# Mutating a nanobody against a Ligilactobacillus salivarius glycosyltransferase

The target is a glycosyltransferase family A protein from Ligilactobacillus salivarius.

Target sequence: MEGKISVIVLAHGDEKELIRCVDRILNQNYKDYELVVVSTYRNLELEEKANNNDLMTLYVRDVDKLEELRAYALNKADGDRVLFVEPNDFLIDE

Starting nanobody, numbered sequentially along the chain: QVQLVESGGGLVQAGGSLRLSCAASGRTFDIETMGWFRQAPGKERESVAAIGVFGGIAHYADSVKGRFTISRDNSKNTVYLQMNSLKPEDTAVYYCAANDSVSIRNISLYDYWGQGTQVTVSS

Modelled complex:
């Protein structure tokens, strides 16, 4: 397989920060990735983004522990490499 | 894992109605989106209708809008497709499908599939 990157965002905090984070990732010039978002809350704007952008997949899970969210996201990611991005972090890990 | 079982297919004359049901069993807690797809002989499988767990947003293929209605009963883990004003071109095997994501239209994300139920609409 090619070295496709799965960008994973775990949403366990502020909804506005999550949406801004998702927007920054989707606006990147490089497009050979998938964006996997696992959220503990529902947000209609986020669901609309996922359904209007083929790079993004959104899962909603009623789970409070970060390690469980991380494990779930890893199981869903298809890429050869994984990059975790926190909603308030800088966009892409180098 | 998750099992999906369809029912309600059959033979009906054009202009008639059918109601399909799809019951989910097994590890159904994770199911977010359920939908109906269909495949006529010699054609690719196509989306017909899909609905999320809260039922507020439903999607319909243009060819069935106004004639088909999807609904969902979360207490029974069951999705329904009411098909009215049926046409011969609606003849196909109808498949129930489900996925864990909020994606409605992306067929590649639907991981769980029923065996299908035949719908035949005669002229």
């Amino acid at each position: 397989m090619e070295g496709k990157i799965s960008v994973i965002v775990l949403a366990h905090g502020d909804e506005k920060e999550l949406i801004r984070c998702v927007d920054r990732i989707l606006n990147q010039n490089y497009k050979d990735y998938e964006l996997v978002v696992v959220s503990t809350y529902r947000n209609l704007e986020l669901e609309e983004k996922a359904n209007n952008n083929d790079l993004m997949t959104l899962y909603v899970r009623d789970v409070d522990k970060l390690e469980e969210l991380r494990a779930y996201a890893l199981n869903k990611a298809d890429g050869d490499r994984v990059l975790f991005v926190e909603p308030n972090d800088f966009l892409i890990d180098e | 894992q998750v099992q999906l079982v369809e029912s309600g297919g059959g033979l009906v004359q054009a202009g008639g109605s059918l109601r399909l049901s799809c019951a989910a069993s097994g590890r159904t807690f994770d199911i977010e989106t359920m939908g109906w797809f269909r495949q006529a002989p010699g054609k690719e499988r196509e989306s017909v209708a899909a609905i999320g767990v809260f039922g507020g947003i439903a999607h319909y293929a243009d060819s069935v809008k106004g004639r088909f209605t999807i609904s969902r009963d979360n207490s029974k883990n069951t999705v329904y497709l009411q098909m009215n004003s049926l046409k011969p071109e609606d003849t196909a095997v109808y498949y129930c499908a489900a996925n864990d994501s909020v994606s409605i239209r992306n067929i590649s994300l639907y991981d769980y599939w029923g065996q299908g139920t035949q719908v035949t609409v005669s002229s």

All structures and binding effects here are computed predictions that only experiments could confirm.

## CDR3 and the target strand

Round 1 tests S101D+V102K+S103M in CDR3 of the starting nanobody, our baseline. S101 rests against target Y59, and S103 grazes target N51. V102 packs against target E47 and L58, while its backbone hydrogen-bonds to N51 and to the backbone of L58. Predicted binding is sharply reduced. The variant has no reliable pose. Two new charges in a packed region may be costly, but the three mutations cannot be judged separately.

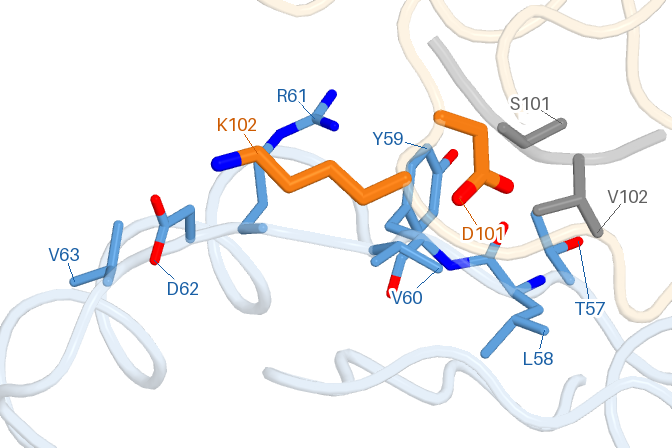
V102K and S101D, laid onto the baseline pose near target L58, Y59 and V60, with old side chains gray, new ones orange and target residues blue. In every panel, a dashed line is a polar contact in that particular model; some don't hold up in repeat predictions, and the text doesn't count them.

Round 2 tries V102I, adding one carbon to the side chain that meets target E47 and L58. Predicted affinity is much lower. No dependable pose emerges, and the contacts do not explain why so conservative a change costs so much.

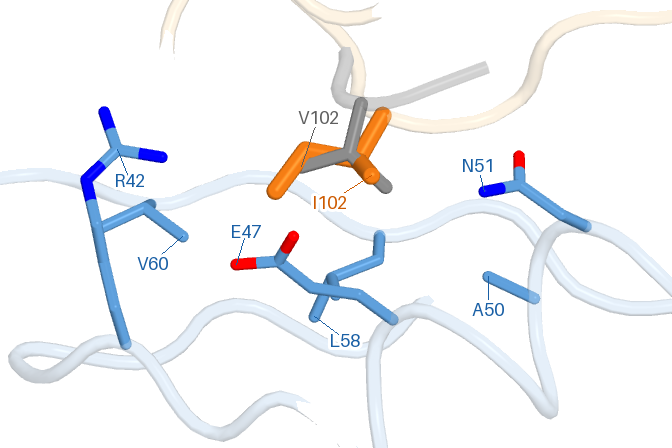
V102I with target E47, N51, L58 and V60.

In round 3, V102A shortens that same side chain. The variant underperforms in silico. A102 keeps both backbone hydrogen bonds and still touches target L58, but loses E47. Elsewhere, binder I57 and S103 gain contacts, while D100 stops packing on target Y59. Alanine probably fills the site less well than valine.

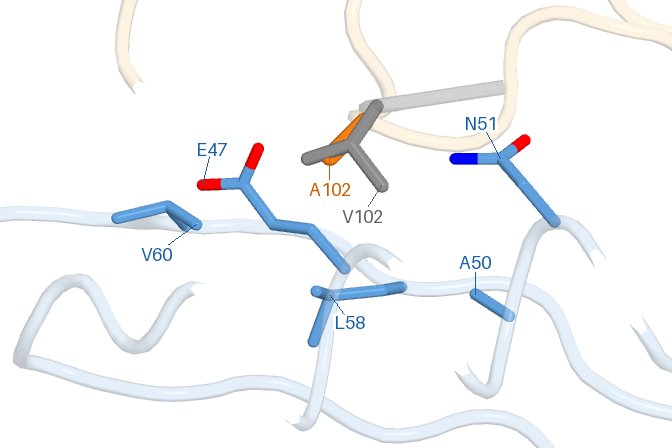
V102A with target E47, A50, N51 and L58.

Round 4 uses V102F to place an aromatic ring where valine meets target E47 and L58. This is computed to be strongly unfavorable. The complex cannot be modelled with confidence, perhaps because a rigid ring is hard to accommodate while the backbone stays paired with the target strand.

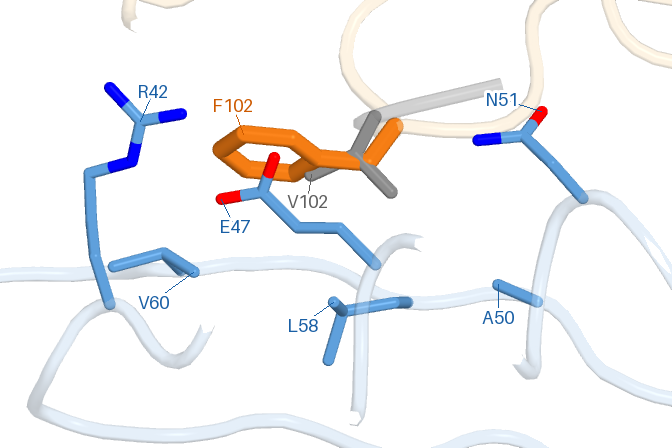
V102F with target E47, N51, L58 and V60.

Round 5 makes S103H, replacing the serine that only brushes target N51. The mutation is expected to reduce affinity. Yet H103 packs against target A50 and T57 and hydrogen-bonds to the backbone of M56 and L58. These contacts do not explain the loss, a reminder that touching more of the target need not help.

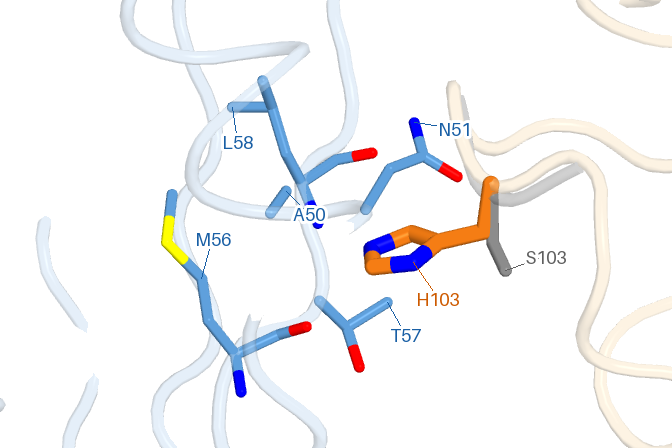
S103H with target A50, M56, T57 and L58.

Round 6 combines D30N+V102A. D30, in CDR1, forms a salt bridge with target R61, and V102 contacts target E47 and L58. Predicted binding is reduced. N30 makes no lasting contact, while A102 this time retains both packing partners, and binder I57 and S103 gain contacts. Since V102A already underperforms alone, the lost salt bridge cannot be singled out as the cause.

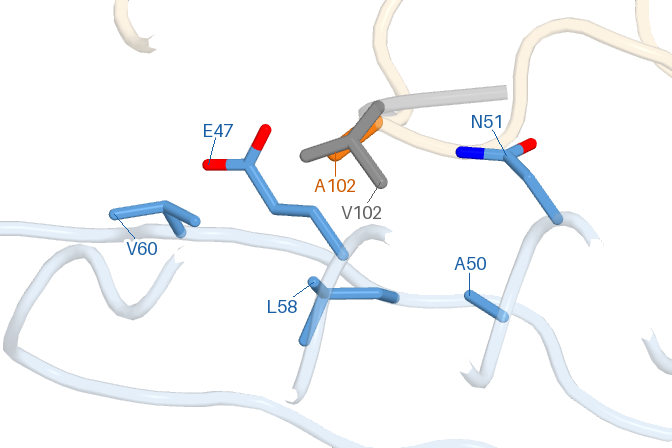
V102A with target E47, N51 and L58.

Round 7 introduces D100F at a CDR3 aspartate that lies against target Y59 and forms a salt bridge with target K76. Predicted affinity falls steeply. No credible pose is found. Phenylalanine cannot supply the negative charge that pairs with lysine, and its bulk may add to the problem.

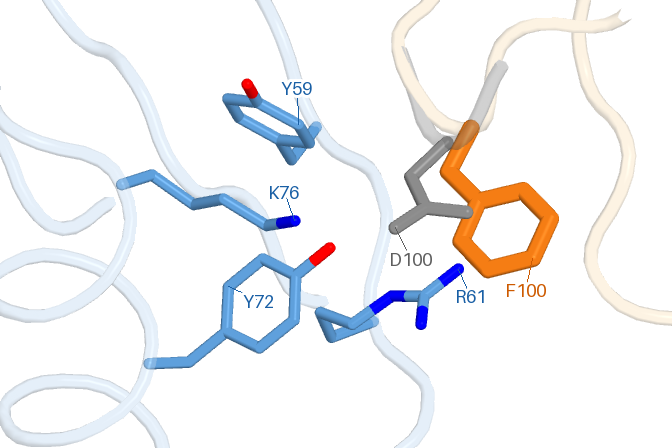
D100F with target Y59, Y72 and K76.

Round 8 pairs T33V+V102L. T33, in CDR1, has no steady contact with the target, whereas V102 sits against target E47 and L58. The pair underperforms badly in silico. It yields no trustworthy pose, so contacts cannot tell us which mutation is responsible.

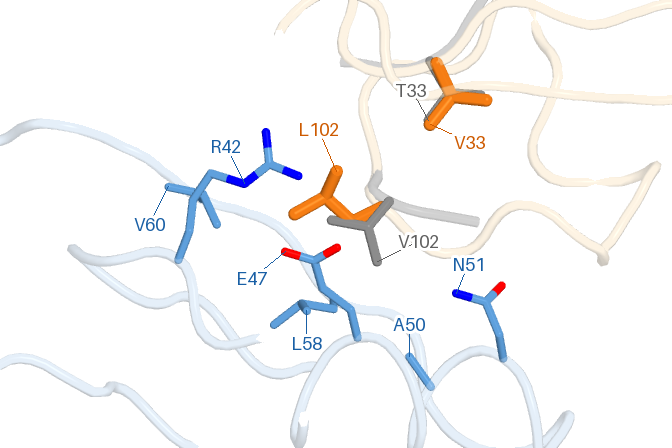
V102L and T33V, with target R42, E47, N51 and L58.

## The target helix and the neighboring arginines

Round 9 tests G55S+I57M+V102L. The CDR2 residues G55 and I57 make no consistent target contact, and V102 packs against target E47 and L58. Predicted binding is improved, and this variant becomes the baseline.

S55 now hydrogen-bonds to target E47, and M57 lies against E47 and E48 on the target helix. L102 keeps valine's contacts and reaches target Y59 and V60 as well. Binder S103 adds packing on target T57 and a hydrogen bond to the L58 backbone, and binder R105 packs on target N51, although D100 no longer packs on target Y59. Engaging helix and strand together plausibly explains the gain, but no single mutation can claim it. V102L was also present in round 8, so its companions evidently matter.

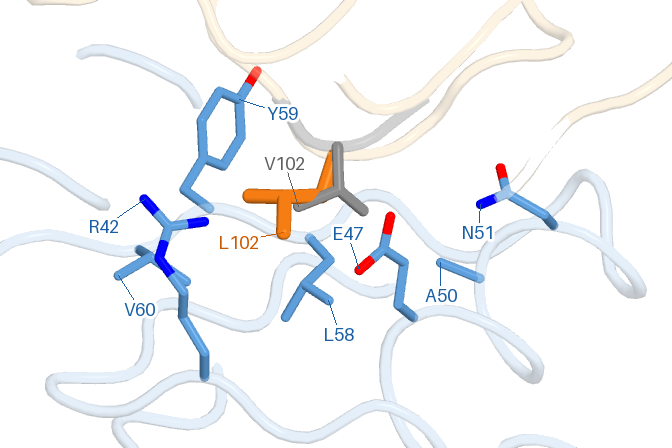
V102L with target E47, L58, Y59 and V60.

Round 10 applies D30Y+M57H+S103Y. In this baseline, D30 only skims target R61, M57 packs against target E47 and E48, and S103 contacts target T57 and the L58 backbone. The combination is computed to be highly unfavorable. No pose is well supported. Three new rings may crowd the interface, though their separate effects are unknown.

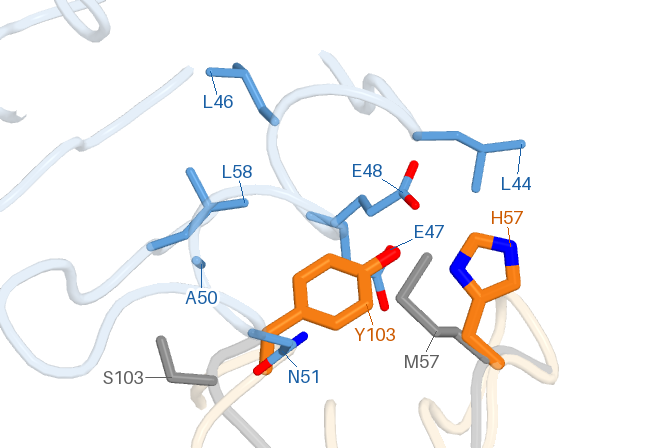
S103Y and M57H, laid onto the baseline pose near target E47, E48, N51 and L58.

Round 11 changes only the aspartate in marginal contact with target R61, through D30V. Predicted binding is essentially unchanged, and the baseline stays. V30 has no stable target contact, suggesting that the aspartate contributes little here.

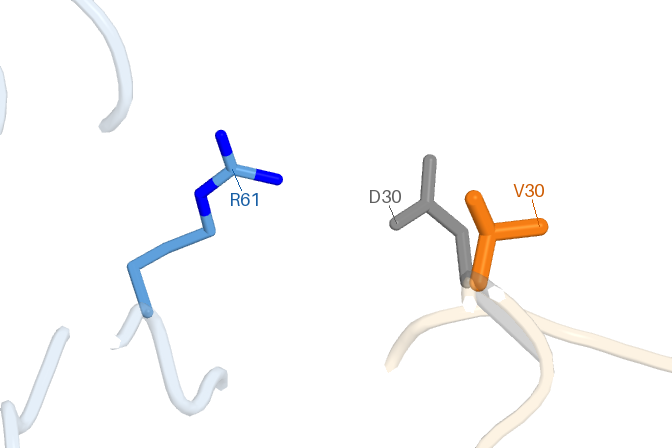
D30V with target R61.

Round 12 makes E32V, at the CDR1 glutamate that forms a salt bridge with target R42. This is expected to reduce affinity greatly. The variant lacks a convincing pose. Valine is short and uncharged and cannot pair with arginine, so this salt bridge appears to matter far more than the contact at binder position 30.

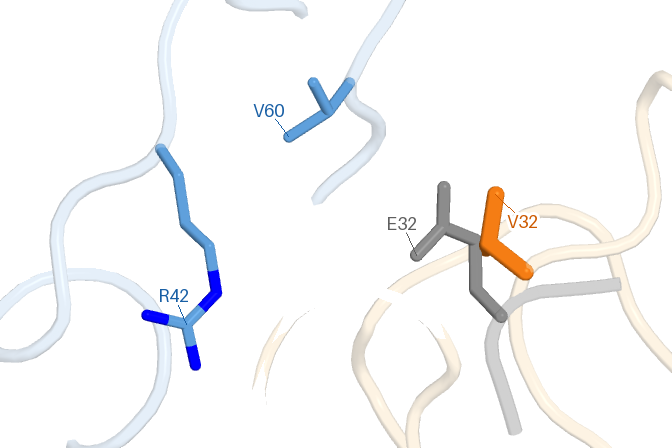
E32V with target R42 and V60.

Round 13 returns to S103H, now that the serine packs on target T57 and hydrogen-bonds to the L58 backbone. Predicted affinity is far lower. H103 trades those contacts for hydrogen bonds to target N51 and the A50 backbone. Binder M57 gains packing on target N51 while R105 loses it. Histidine has now underperformed in two backgrounds with different contacts, which suggests that its polar ring suits this site poorly.

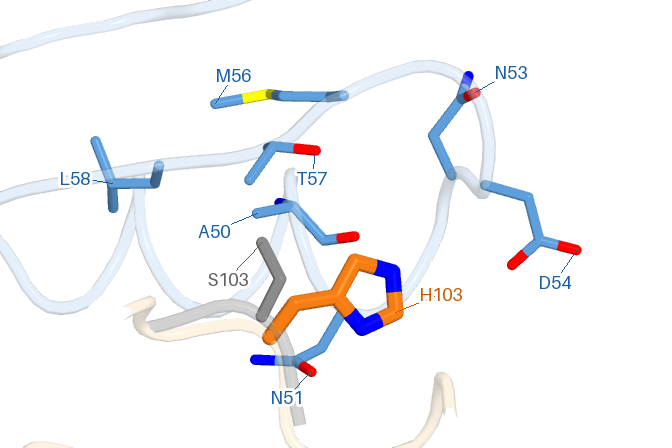
S103H with target A50, N51, T57 and L58.

Round 14 introduces G52I in CDR2, where the glycine has only a glancing contact with target E47. The variant outperforms the baseline in silico and replaces it. I52 packs against E47, although binder R105 stops packing on target N51. Glutamate has a nonpolar stretch below its charged tip, and isoleucine probably covers some of it, filling space that glycine leaves empty.

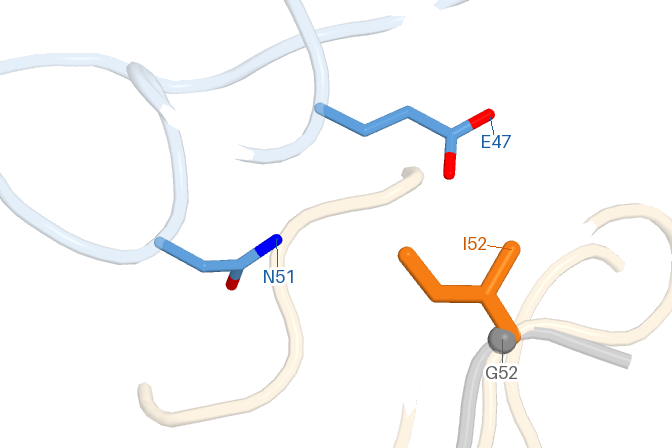
G52I with target E47 and N51.

## Contacts across the binding loops

Round 15 combines F54W+S101P+S103G. Binder F54 lies against target R42, S101 against target Y59, and S103 contacts target T57 and the L58 backbone. Predicted binding is severely reduced. No reliable complex is obtained. Proline and glycine could disturb the backbone on either side of L102, or tryptophan could fit poorly against R42, and this round cannot distinguish these possibilities.

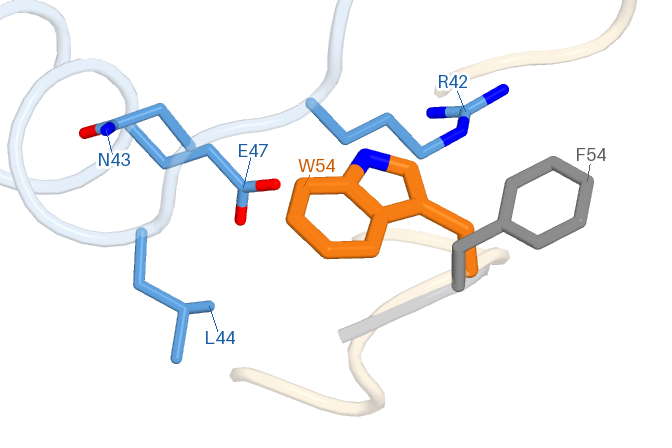
F54W, laid onto the baseline pose near target R42, L44 and E47.

Round 16 tests S103M+I104L. S103 touches target T57 and hydrogen-bonds to the L58 backbone, while I104 packs on target N51 and hydrogen-bonds to it through its own backbone. The pair is expected to enhance affinity and is carried forward as the baseline.

M103 gives up the hydrogen bond but packs against target A50, N51, M56, T57 and L58. L104 keeps isoleucine's contacts. A flexible, nonpolar methionine may fit well between helix and strand, although neither mutation is tested alone. S103M also appeared in round 1, with other partners and a different baseline, so it is no guarantee of a gain.

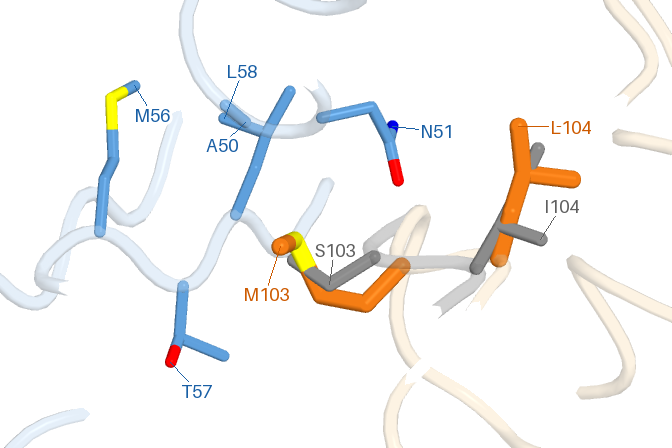
S103M and I104L with target A50, N51, M56, T57 and L58.

Round 17 tries D30T, in a baseline where the aspartate again forms a salt bridge with target R61. Predicted affinity stays about level, and the mutation is not adopted. T30 makes no persistent contact. As round 11 also suggests, this position seems dispensable, even when the salt bridge is present.

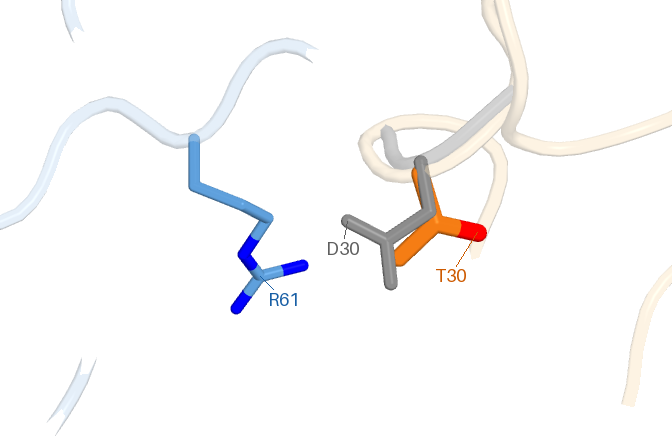
D30T with target R61.

Round 18 makes D30N+E32D+R105S. D30 and E32 form salt bridges with target R61 and R42, respectively, and R105 hydrogen-bonds to the backbone of target N51. The combination is computed to be unfavorable. N30 only grazes R61, D32 preserves the bridge to R42, and S105 has no steady contact. Given the tolerance at position 30, the shorter acid or the lost arginine is the likelier cause, but neither is isolated.

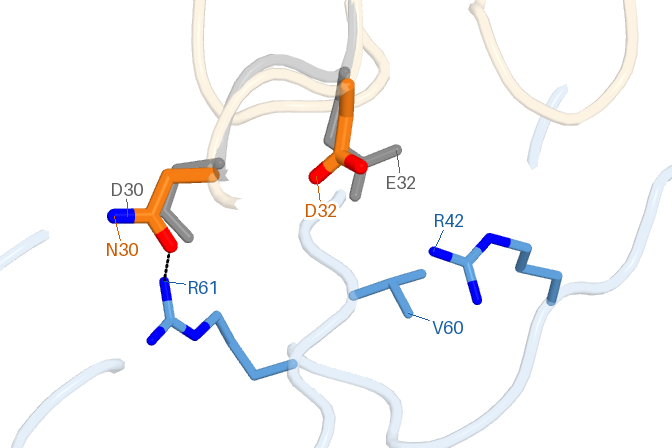
E32D and D30N with target R42 and R61.

## What the target wants from a binder

The best design is the round 16 baseline, carrying G52I+G55S+I57M+V102L+S103M+I104L. Its predicted binding is greatly improved over the starting nanobody, and its interface is modelled with confidence.

Final sequence: QVQLVESGGGLVQAGGSLRLSCAASGRTFDIETMGWFRQAPGKERESVAAIIVFSGMAHYADSVKGRFTISRDNSKNTVYLQMNSLKPEDTAVYYCAANDSLMLRNISLYDYWGQGTQVTVSS

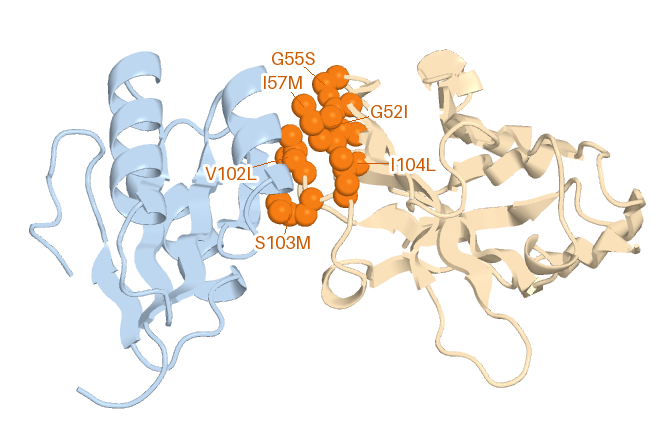
The final complex, with the target pale blue, the nanobody pale orange and side chains that differ from the start as orange spheres.

The predictions favor a CDR3 whose backbone pairs with target L58 and hydrogen-bonds to target N51, with nonpolar side chains filling the space between helix and strand. Leucine at binder position 102 and methionine at 103 do this in the best design, flanked by S101 on target Y59 and by L104 and R105 on target N51. Both arrive with other mutations, and both also occur in poorly performing combinations.

In CDR2, the predictions favor covering target E47 and E48, with nonpolar I52 and M57 and a hydrogen bond from S55. G52I is the only gain traced to a single mutation. Binder F54 remains against target R42.

The models also favor keeping acidic side chains at binder positions 32 and 100, opposite target R42 and K76, whereas position 30 tolerates valine or threonine. They disfavor nonpolar replacements for those two key acids, histidine at 103, and alanine, isoleucine or phenylalanine at 102, at least in the backgrounds tested.